The target was a bacterial ester cyclase: MAESNEERVRSANDEIIGNGNLDVVDQIFSSDYVVHTGDKDYKGTQFVRRFVNQLRSAIPDIRVGEVEILMQKDDTITWQRTLSGTHQASMMGIPPSGKSVEWRDILVTRFDGEQIIEEWAVSDLAGQLLLKLPPA

The starting binder was a nanobody, numbered sequentially along its chain: EVKLVESGGGLVQPGGSLRLSCAASGFTFSDSIMGWYRQTPGKQRDLVADIFSDDSTYYGDSVKGRFTISRDNTKNTVYLQMNSLKPEDTAVYYCARISMFGYREEAYWGQGTQVTVSS

Computed backbone of the complex, before any changes:
């Protein structure tokens, strides 16, 4: 029985973010991968590796909380996740607070067959990191 | 200000070796993702290698097993050892510093150093 796209999203979160397993990136993501974030598009799977590596470096105890599928139509899934951990190194130009943080990402993920080929992503991580800093 | 200065390029015969260096300043080197890219005329820059802050590495398929990226945090320098060079490795090689701002990626580039592999 073929794995569903929902199962693929959950597995990717567990393996890549939860376990830090970057060896599976090329299996899960298409070589033609594009992600749309803010005012820019990023091409290629190396964006995924860089994103996860920097995230896990700054929040080494990162945990994937809830992964919730909000809608699915055809080859496209809209979903959200909660992530948590301790901010222990500089990230996004924000110095480490040493405090526990929790944030939410909302994504639209489009599949080509069994691989993720396109995503749109919004994250409130930066805001949550800033809220943990002492007042200036 | 971020500064990246590449050196070590040149002309080499197929099967030869070169070692590229990139001297970095203007940022916290030990916390950064550093990389090497290359570009041939009329094409986009291609990833050659990344080295992450924990010294783990990633290589493009065409160079895996032949090229080695490394860094020396005491000299703020990243290196690319290129062995078993082929004519298709001919390109301008760029040192890069990559930083992530949430889902935003910023790249800072050096001026590049030419590597030419020909008989």
């Amino acid at each position: 029985m073929a794995e569903s796209n929902e199962e693929r999203v959950r597995s990717a979160n567990d393996e890549i973010i939860g376990n830090g397993n970057l060896d599976v990136v090329d299996q899960i993501f298409s070589s033609d991968y594009v992600v749309h974030t803010g005012d820019k598009d990023y091409k290629g799977t190396q964006f995924v590796r860089r994103f996860v590596n920097q995230l896990r470096s700054a929040i080494p105890d990162i945990r994937v909380g809830e992964v919730e599928i909000l809608m699915q139509k055809d080859d496209t899934i809209t979903w959200q996740r909660t992530l948590s951990g301790t901010h222990q190194a500089s990230m996004m130009g924000i110095p480490p607070s040493g405090k526990s943080v929790e944030w939410r990402d909302i994504l639209v993920t489009r599949f080509d067959g069994e691989q993720i080929i396109e995503e749109w992503a919004v994250s409130d991580l930066a805001g949550q990191l800033l809220l943990k800093l002492p007042p200036a | 200000e971020v500064k990246l200065v590449e050196s070590g390029g040149g002309l080499v015969q197929p099967g030869g070796s070169l070692r590229l260096s990139c001297a970095a300043s203007g940022f916290t080197f030990s916390d950064s993702i550093m990389g090497w890219y290359r570009q041939t005329p009329g094409k986009q820059r291609d990833l050659v290698a990344d080295i992450f802050s924990d010294d783990s590495t990633y290589y493009g398929d065409s160079v895996k097993g032949r090229f080695t990226i490394s860094r020396d945090n005491t000299k703020n320098t990243v290196y690319l050892q290129m062995n078993s060079l082929k004519p298709e490795d001919t390109a301008v090689y760029y040192c890069a510093r990559i930083s992530m701002f949430g889902y935003r990626e910023e790249a800072y580039w050096g001026q590049g150093t030419q590597v030419t592999v020909s008989s």

None of these binders was made or assayed, and all structures and effects on binding are predictions.

The first trial made the replacement Y103L in CDR3, which was expected to leave affinity about the same. Tyr103 had packed against target Thr37, Phe47, Phe51, Ala121 and Ser123 and hydrogen-bonded to target Arg81. Leucine kept most of this packing and a backbone hydrogen bond to target Thr37, exchanging target Phe47 and Arg81 for Val122. A smaller hydrophobic side chain apparently sufficed here. The starting design remained the template, the running best on which each trial was built.

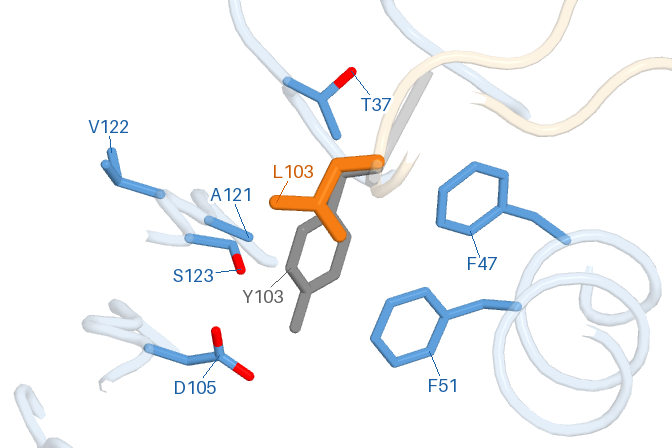
Y103L (old side chain gray, new orange), with target residues including Thr37, Phe51 and Ser123 in blue. In every panel, a dashed line is a polar contact in that particular model; the text counts only contacts that most of the models share.

Y58R in CDR2, with Y103R and E105R in CDR3, was expected to reduce affinity greatly. The variant could not be placed reliably on the target. Tyr58 had rested against target Gln46 and Arg49, while Glu105 had formed a salt bridge with target Arg50. Adding positive charge beside this arginine-bearing helix and in the largely hydrophobic site of Tyr103 was plausibly unfavorable.

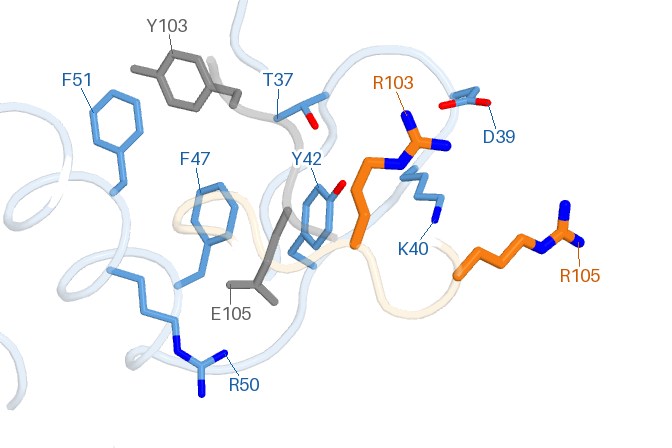
Y103R and E105R overlaid on the template's pose, with target Tyr42, Phe47, Arg50 and Phe51.

The next trial combined I33R in CDR1 with I98F and G102D in CDR3, and a large reduction in affinity was predicted. No dependable binding geometry emerged. Both isoleucines had packed against target Arg50, and Gly102 had grazed target Phe51. Charge repulsion or crowding could have been responsible.

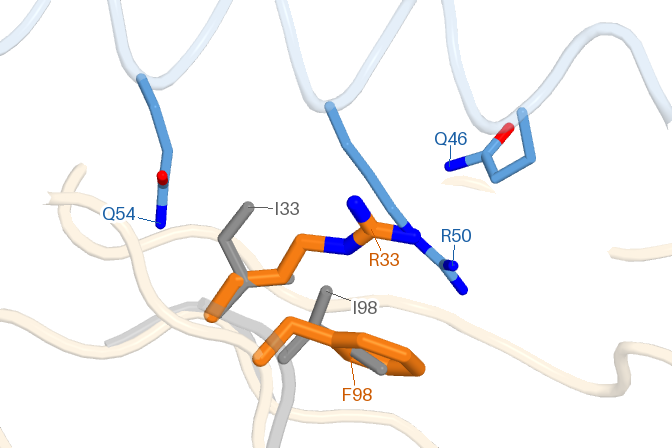
I33R and I98F overlaid on the template's pose, with target Gln46, Arg50 and Gln54.

Pairing Y58N with E105K was expected to reduce affinity sharply, and left the binder's position uncertain. Besides pairing with target Arg50, Glu105 had lain against target Tyr42 and Phe47. Lysine would turn that attraction into repulsion, although this trial alone could not separate its effect from the loss of the Tyr58 ring.

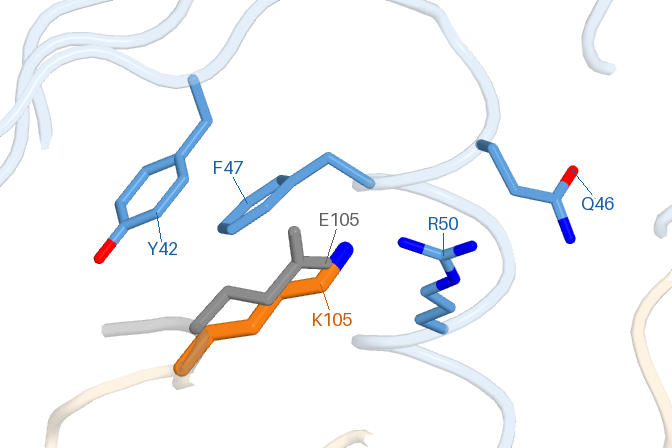
E105K overlaid on the template's pose, with target Tyr42, Phe47 and Arg50.

Y58N alone was expected to enhance affinity. Asparagine only brushed target Arg49, giving up the tyrosine's packing. Elsewhere, Tyr103 gained a hydrogen bond to target Asp105, and the backbone bond to target Gln54 passed from Met100 to Gly102, while binder Asp50 and Ser53 lost hydrogen bonds. The benefit may therefore have been indirect. The result also implicated E105K in the preceding trial. Y58N entered the template.

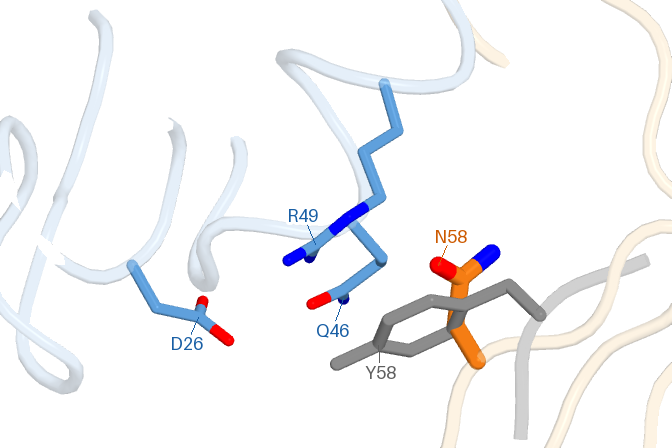
Y58N with target Asp26, Gln46 and Arg49.

In CDR3, R104F was expected to reduce affinity. Arg104 had formed a salt bridge with target Asp39, despite the nearby positive charge of target Lys40. Phenylalanine made only glancing contact with target Thr37, Tyr42 and Met92, and binder Gly102 and Tyr103 lost hydrogen bonds. In this template, the ring seemed too loosely seated to compensate.

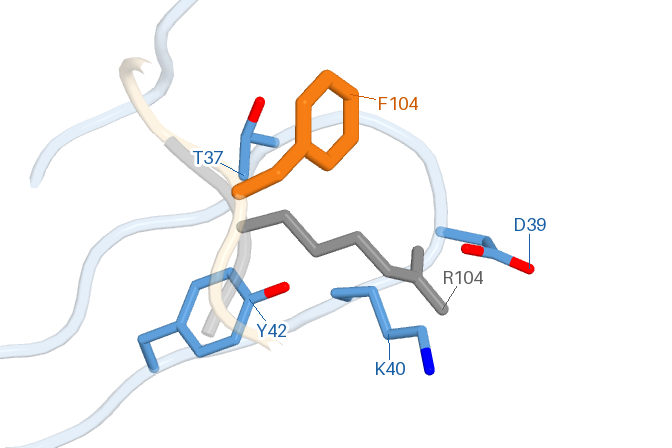
R104F with target Thr37, Asp39, Lys40 and Tyr42.

For the CDR3 combination I98E, M100H and R104E, the prediction was much lower affinity, with no reliable model of the complex. Met100 had nestled among Phe47, Arg50, Phe51 and Gln54 of the target helix. More polar side chains at binder positions 98 and 100 may have packed poorly, and Glu104 would have faced the like charge of target Asp39.

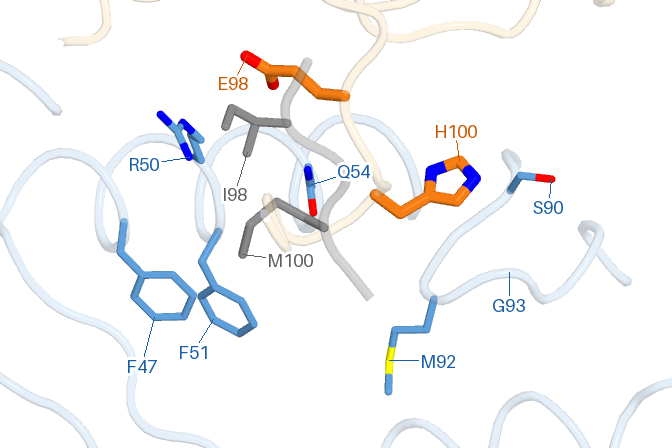
M100H and I98E with target Phe47, Arg50, Phe51 and Gln54.

Together, G102N and Y103K were expected to reduce affinity severely. The binding mode was unresolved. Asparagine might have restricted the backbone through which Gly102 bonded to target Gln54, while lysine would have put a charge where the Tyr103 ring had met target Phe47 and Phe51.

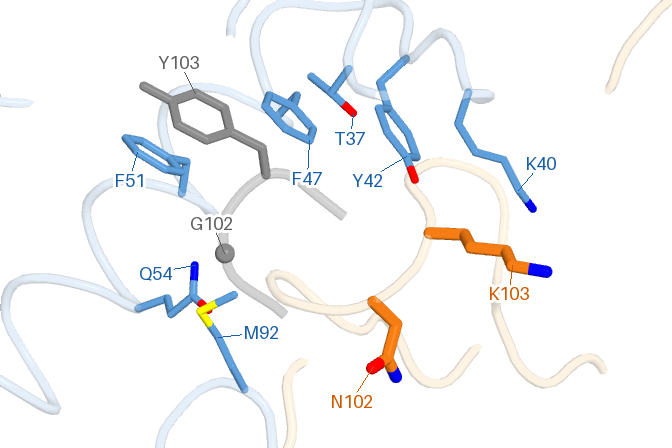
Y103K and G102N overlaid on the template's pose, with target Thr37, Phe47, Phe51 and Gln54.

When I33Y was combined with R104F, predicted affinity fell steeply, and the new contacts could not be assigned with confidence. The pair removed the salt bridge to target Asp39 and enlarged the side chain lying against target Arg50. Since R104F alone had cost less, Tyr33 probably added to the penalty.

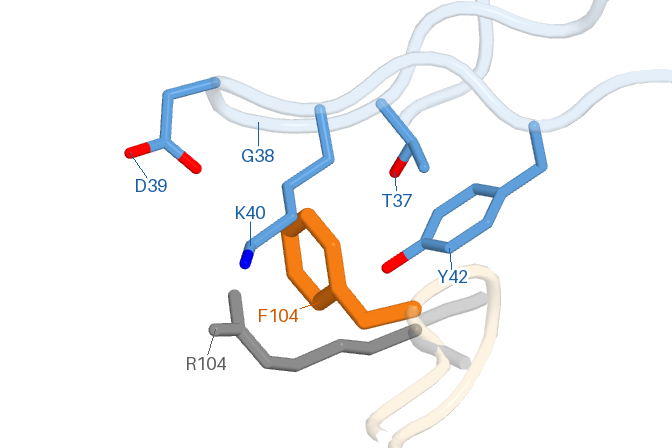
R104F with target Thr37, Gly38, Asp39 and Lys40.

F52E in CDR2, tried with M100W and G102L, was expected to reduce affinity greatly and yielded no trustworthy complex. Phe52 had covered target Arg49, Arg50 and Asn53. Glutamate offered a complementary charge but lacked the flat ring, and the larger residues at binder positions 100 and 102 may have crowded the same helix.

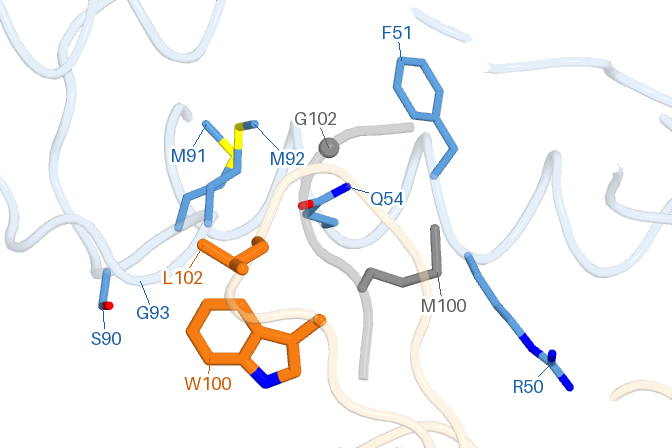
M100W and G102L overlaid on the template's pose, with target Arg50, Phe51, Gln54 and Met92.

A trial of D50Y and F52Q in CDR2 with Y103F gave a large expected reduction in affinity. The binder's orientation was uncertain. These replacements removed the salt bridge from binder Asp50 to target Arg50, the Phe52 ring and the Tyr103 hydroxyl, any of which could have mattered.

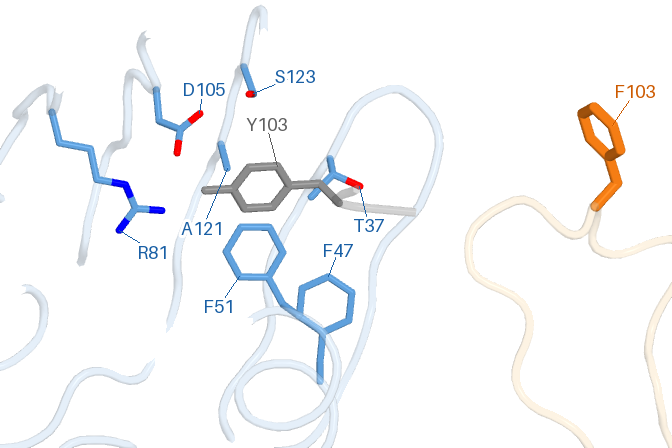
Y103F overlaid on the template's pose, with target Thr37, Phe51, Arg81 and Asp105.

I33Y by itself was expected to reduce affinity sharply. Ile33 had packed against target Arg50, whereas the tyrosine variant had no well-defined placement. This template apparently did not accommodate the larger ring, although the contacts did not reveal why.

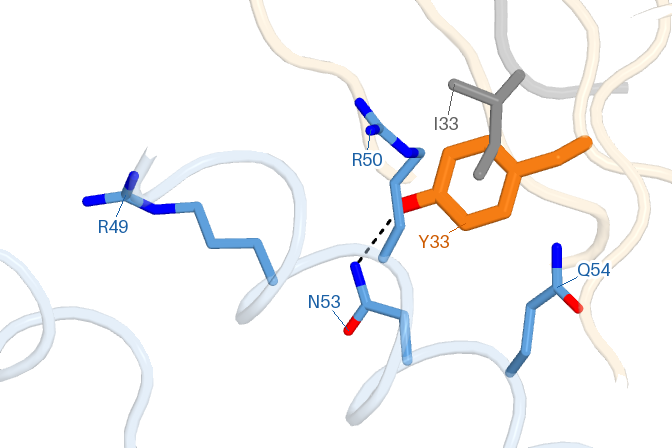
I33Y with target Arg49, Arg50, Asn53 and Gln54.

With Y103F as the only replacement, predicted affinity was greatly reduced. Phenylalanine occupied the same site but lost the hydrogen bonds to Arg81 and Asp105 on the target's strands, along with packing against target Phe47. This suggested that an aromatic ring here benefited from a hydroxyl. That explanation was incomplete, however, because leucine also lacks one and had been tolerated in the starting design.

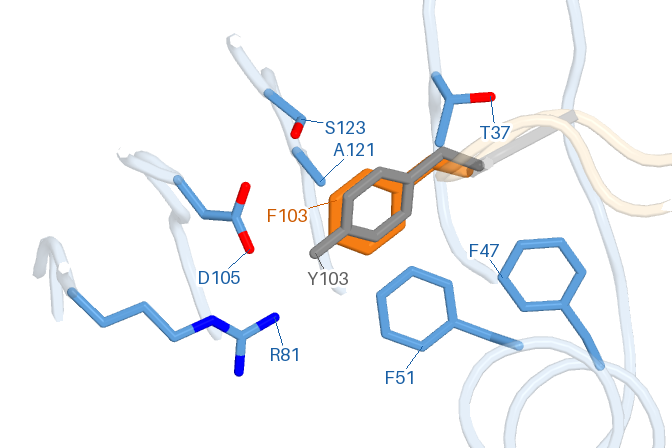
Y103F with target Phe47, Phe51, Arg81 and Asp105.

The combination of N58Y, S99V and R104F was expected to enhance affinity. Restored Tyr58 again packed against target Gln46 and Arg49, while CDR3 position 99 made no persistent target contact before or after. Phe104 gave up the arginine's salt bridge but now lay against target Thr37, Gly38 and Lys40. Binder Asp50 regained its hydrogen bond to target Gln46, and binder Tyr103 exchanged target Arg81 and Ala121 for target Trp103 and Leu125. Neither Tyr58 nor Phe104 had been favored individually, so Val99 may have helped shape the loop, but it was never tried alone. All three replacements were carried forward.

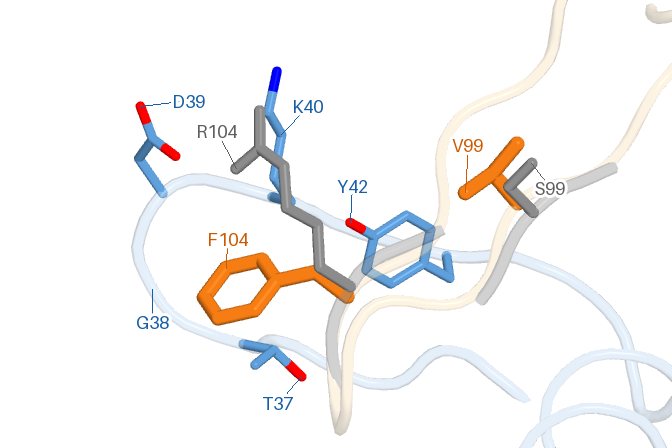
R104F and S99V with target Thr37, Gly38, Asp39 and Lys40.

Introducing M100R and G102Y was expected to reduce affinity severely, with no credible bound arrangement. Arginine would have brought positive charge to the methionine's site beside target Arg50 and Phe51. Tyrosine may also have been too bulky where Gly102 had approached target Gln54.

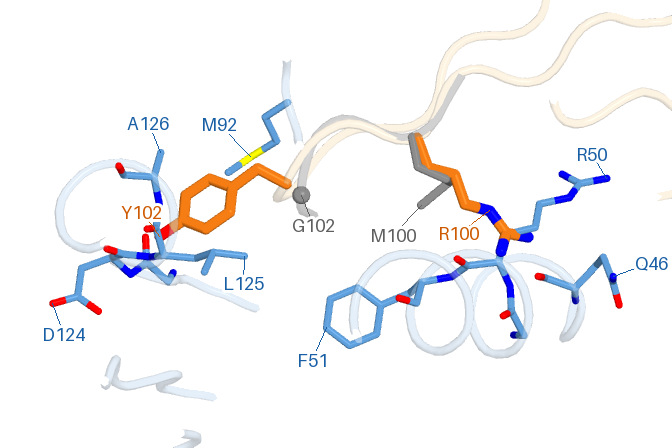
G102Y and M100R overlaid on the template's pose, with target Arg50, Phe51, Met92 and Leu125.

For D55G in CDR2, the expectation was enhanced affinity. Neither aspartate nor glycine touched the target consistently, so the contacts did not explain the gain. An effect on loop conformation was one possibility. Gly55 became part of the template.

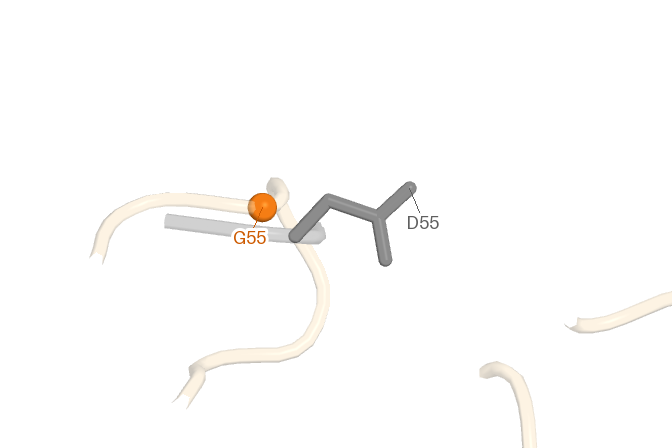
D55G, with no target residue near enough to be drawn.

I33Y, together with F101W in CDR3, was expected to enhance affinity. Tyr33 kept the isoleucine's packing against target Arg50, added packing against target Asn53, and hydrogen-bonded to that residue and to the backbone of target Gln54. Trp101 extended the phenylalanine's contact with target Met92 to Gly93 in the same loop, while Tyr58 lost a hydrogen bond to target Asp26. Given the earlier penalty for I33Y, its fit probably depended on Trp101 or on the intervening replacements. Neither change could be credited alone, and both were retained.

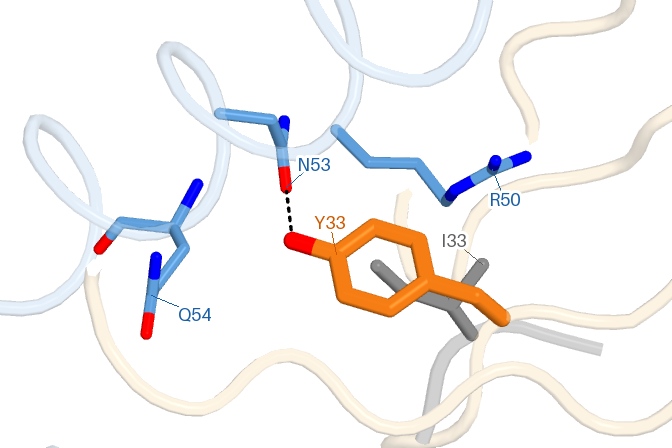
I33Y with target Arg50, Asn53 and Gln54.

G102F was expected to reduce affinity. Phenylalanine gained packing against target Leu125 but lost the glycine's backbone hydrogen bond to target Gln54. Binder Tyr103 shifted from target Trp103 and Leu125 toward target Thr37, Arg81 and Ala121, suggesting that the new ring competed with its neighbor for space. The template kept Gly102.

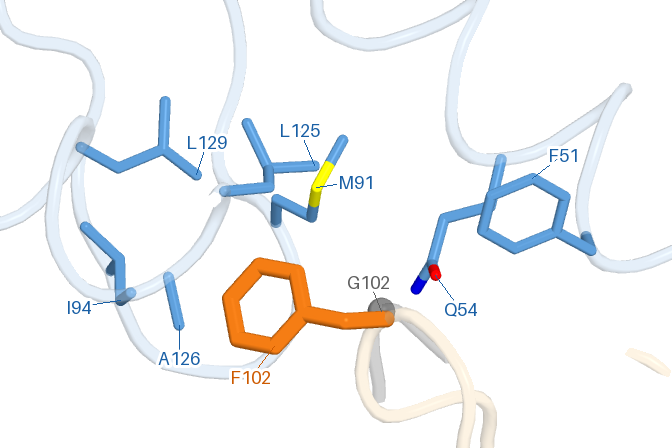
G102F with target Phe51, Gln54 and Leu125.

The best design overall carried I33Y, D55G, S99V, F101W and R104F, and its predicted affinity was far higher than that of the starting binder.

Its sequence was: EVKLVESGGGLVQPGGSLRLSCAASGFTFSDSYMGWYRQTPGKQRDLVADIFSDGSTYYGDSVKGRFTISRDNTKNTVYLQMNSLKPEDTAVYYCARIVMWGYFEEAYWGQGTQVTVSS

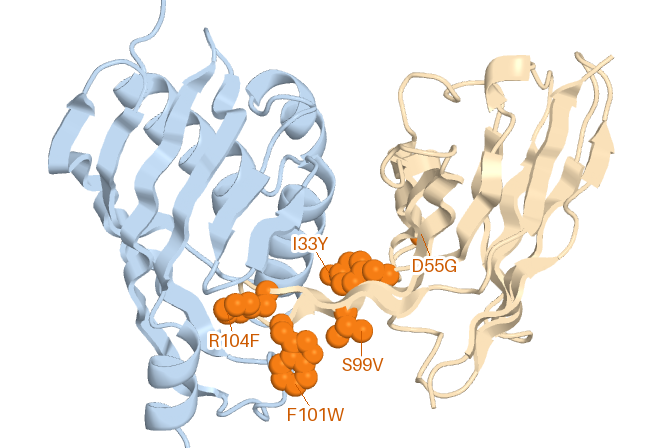
The whole final complex, with the target in pale blue, the binder in pale orange and side chains that differ from the start as orange spheres.

The predictions favored a binder that covered the target helix from Gln46 to Gln54 and reached the nearby strands with CDR3. In the confidently modelled final interface, target Arg50 was paired with the binder's acidic Asp50 and Glu105 and surrounded by its aromatic or hydrophobic Tyr33, Phe52, Ile98 and Met100. Binder Leu47 and Tyr58 covered target Gln46. Within CDR3, the preference was for glycine at 102, whose backbone bonded to target Gln54, and for tyrosine at 103, which combined packing with hydrogen bonding, although leucine had matched it in the starting design. Glycine was preferred to aspartate at binder position 55, outside the contact surface.

Tyr33, Trp101 and Phe104 offered additional aromatic contact but were favored only as parts of combinations. The predictions argued against positive charge at binder position 105, bulk at 102 and phenylalanine at 103. Less directly, because the evidence came from combined replacements, they also discouraged removing binder Asp50 or putting polar or charged side chains in place of Phe52, Ile98 and Met100.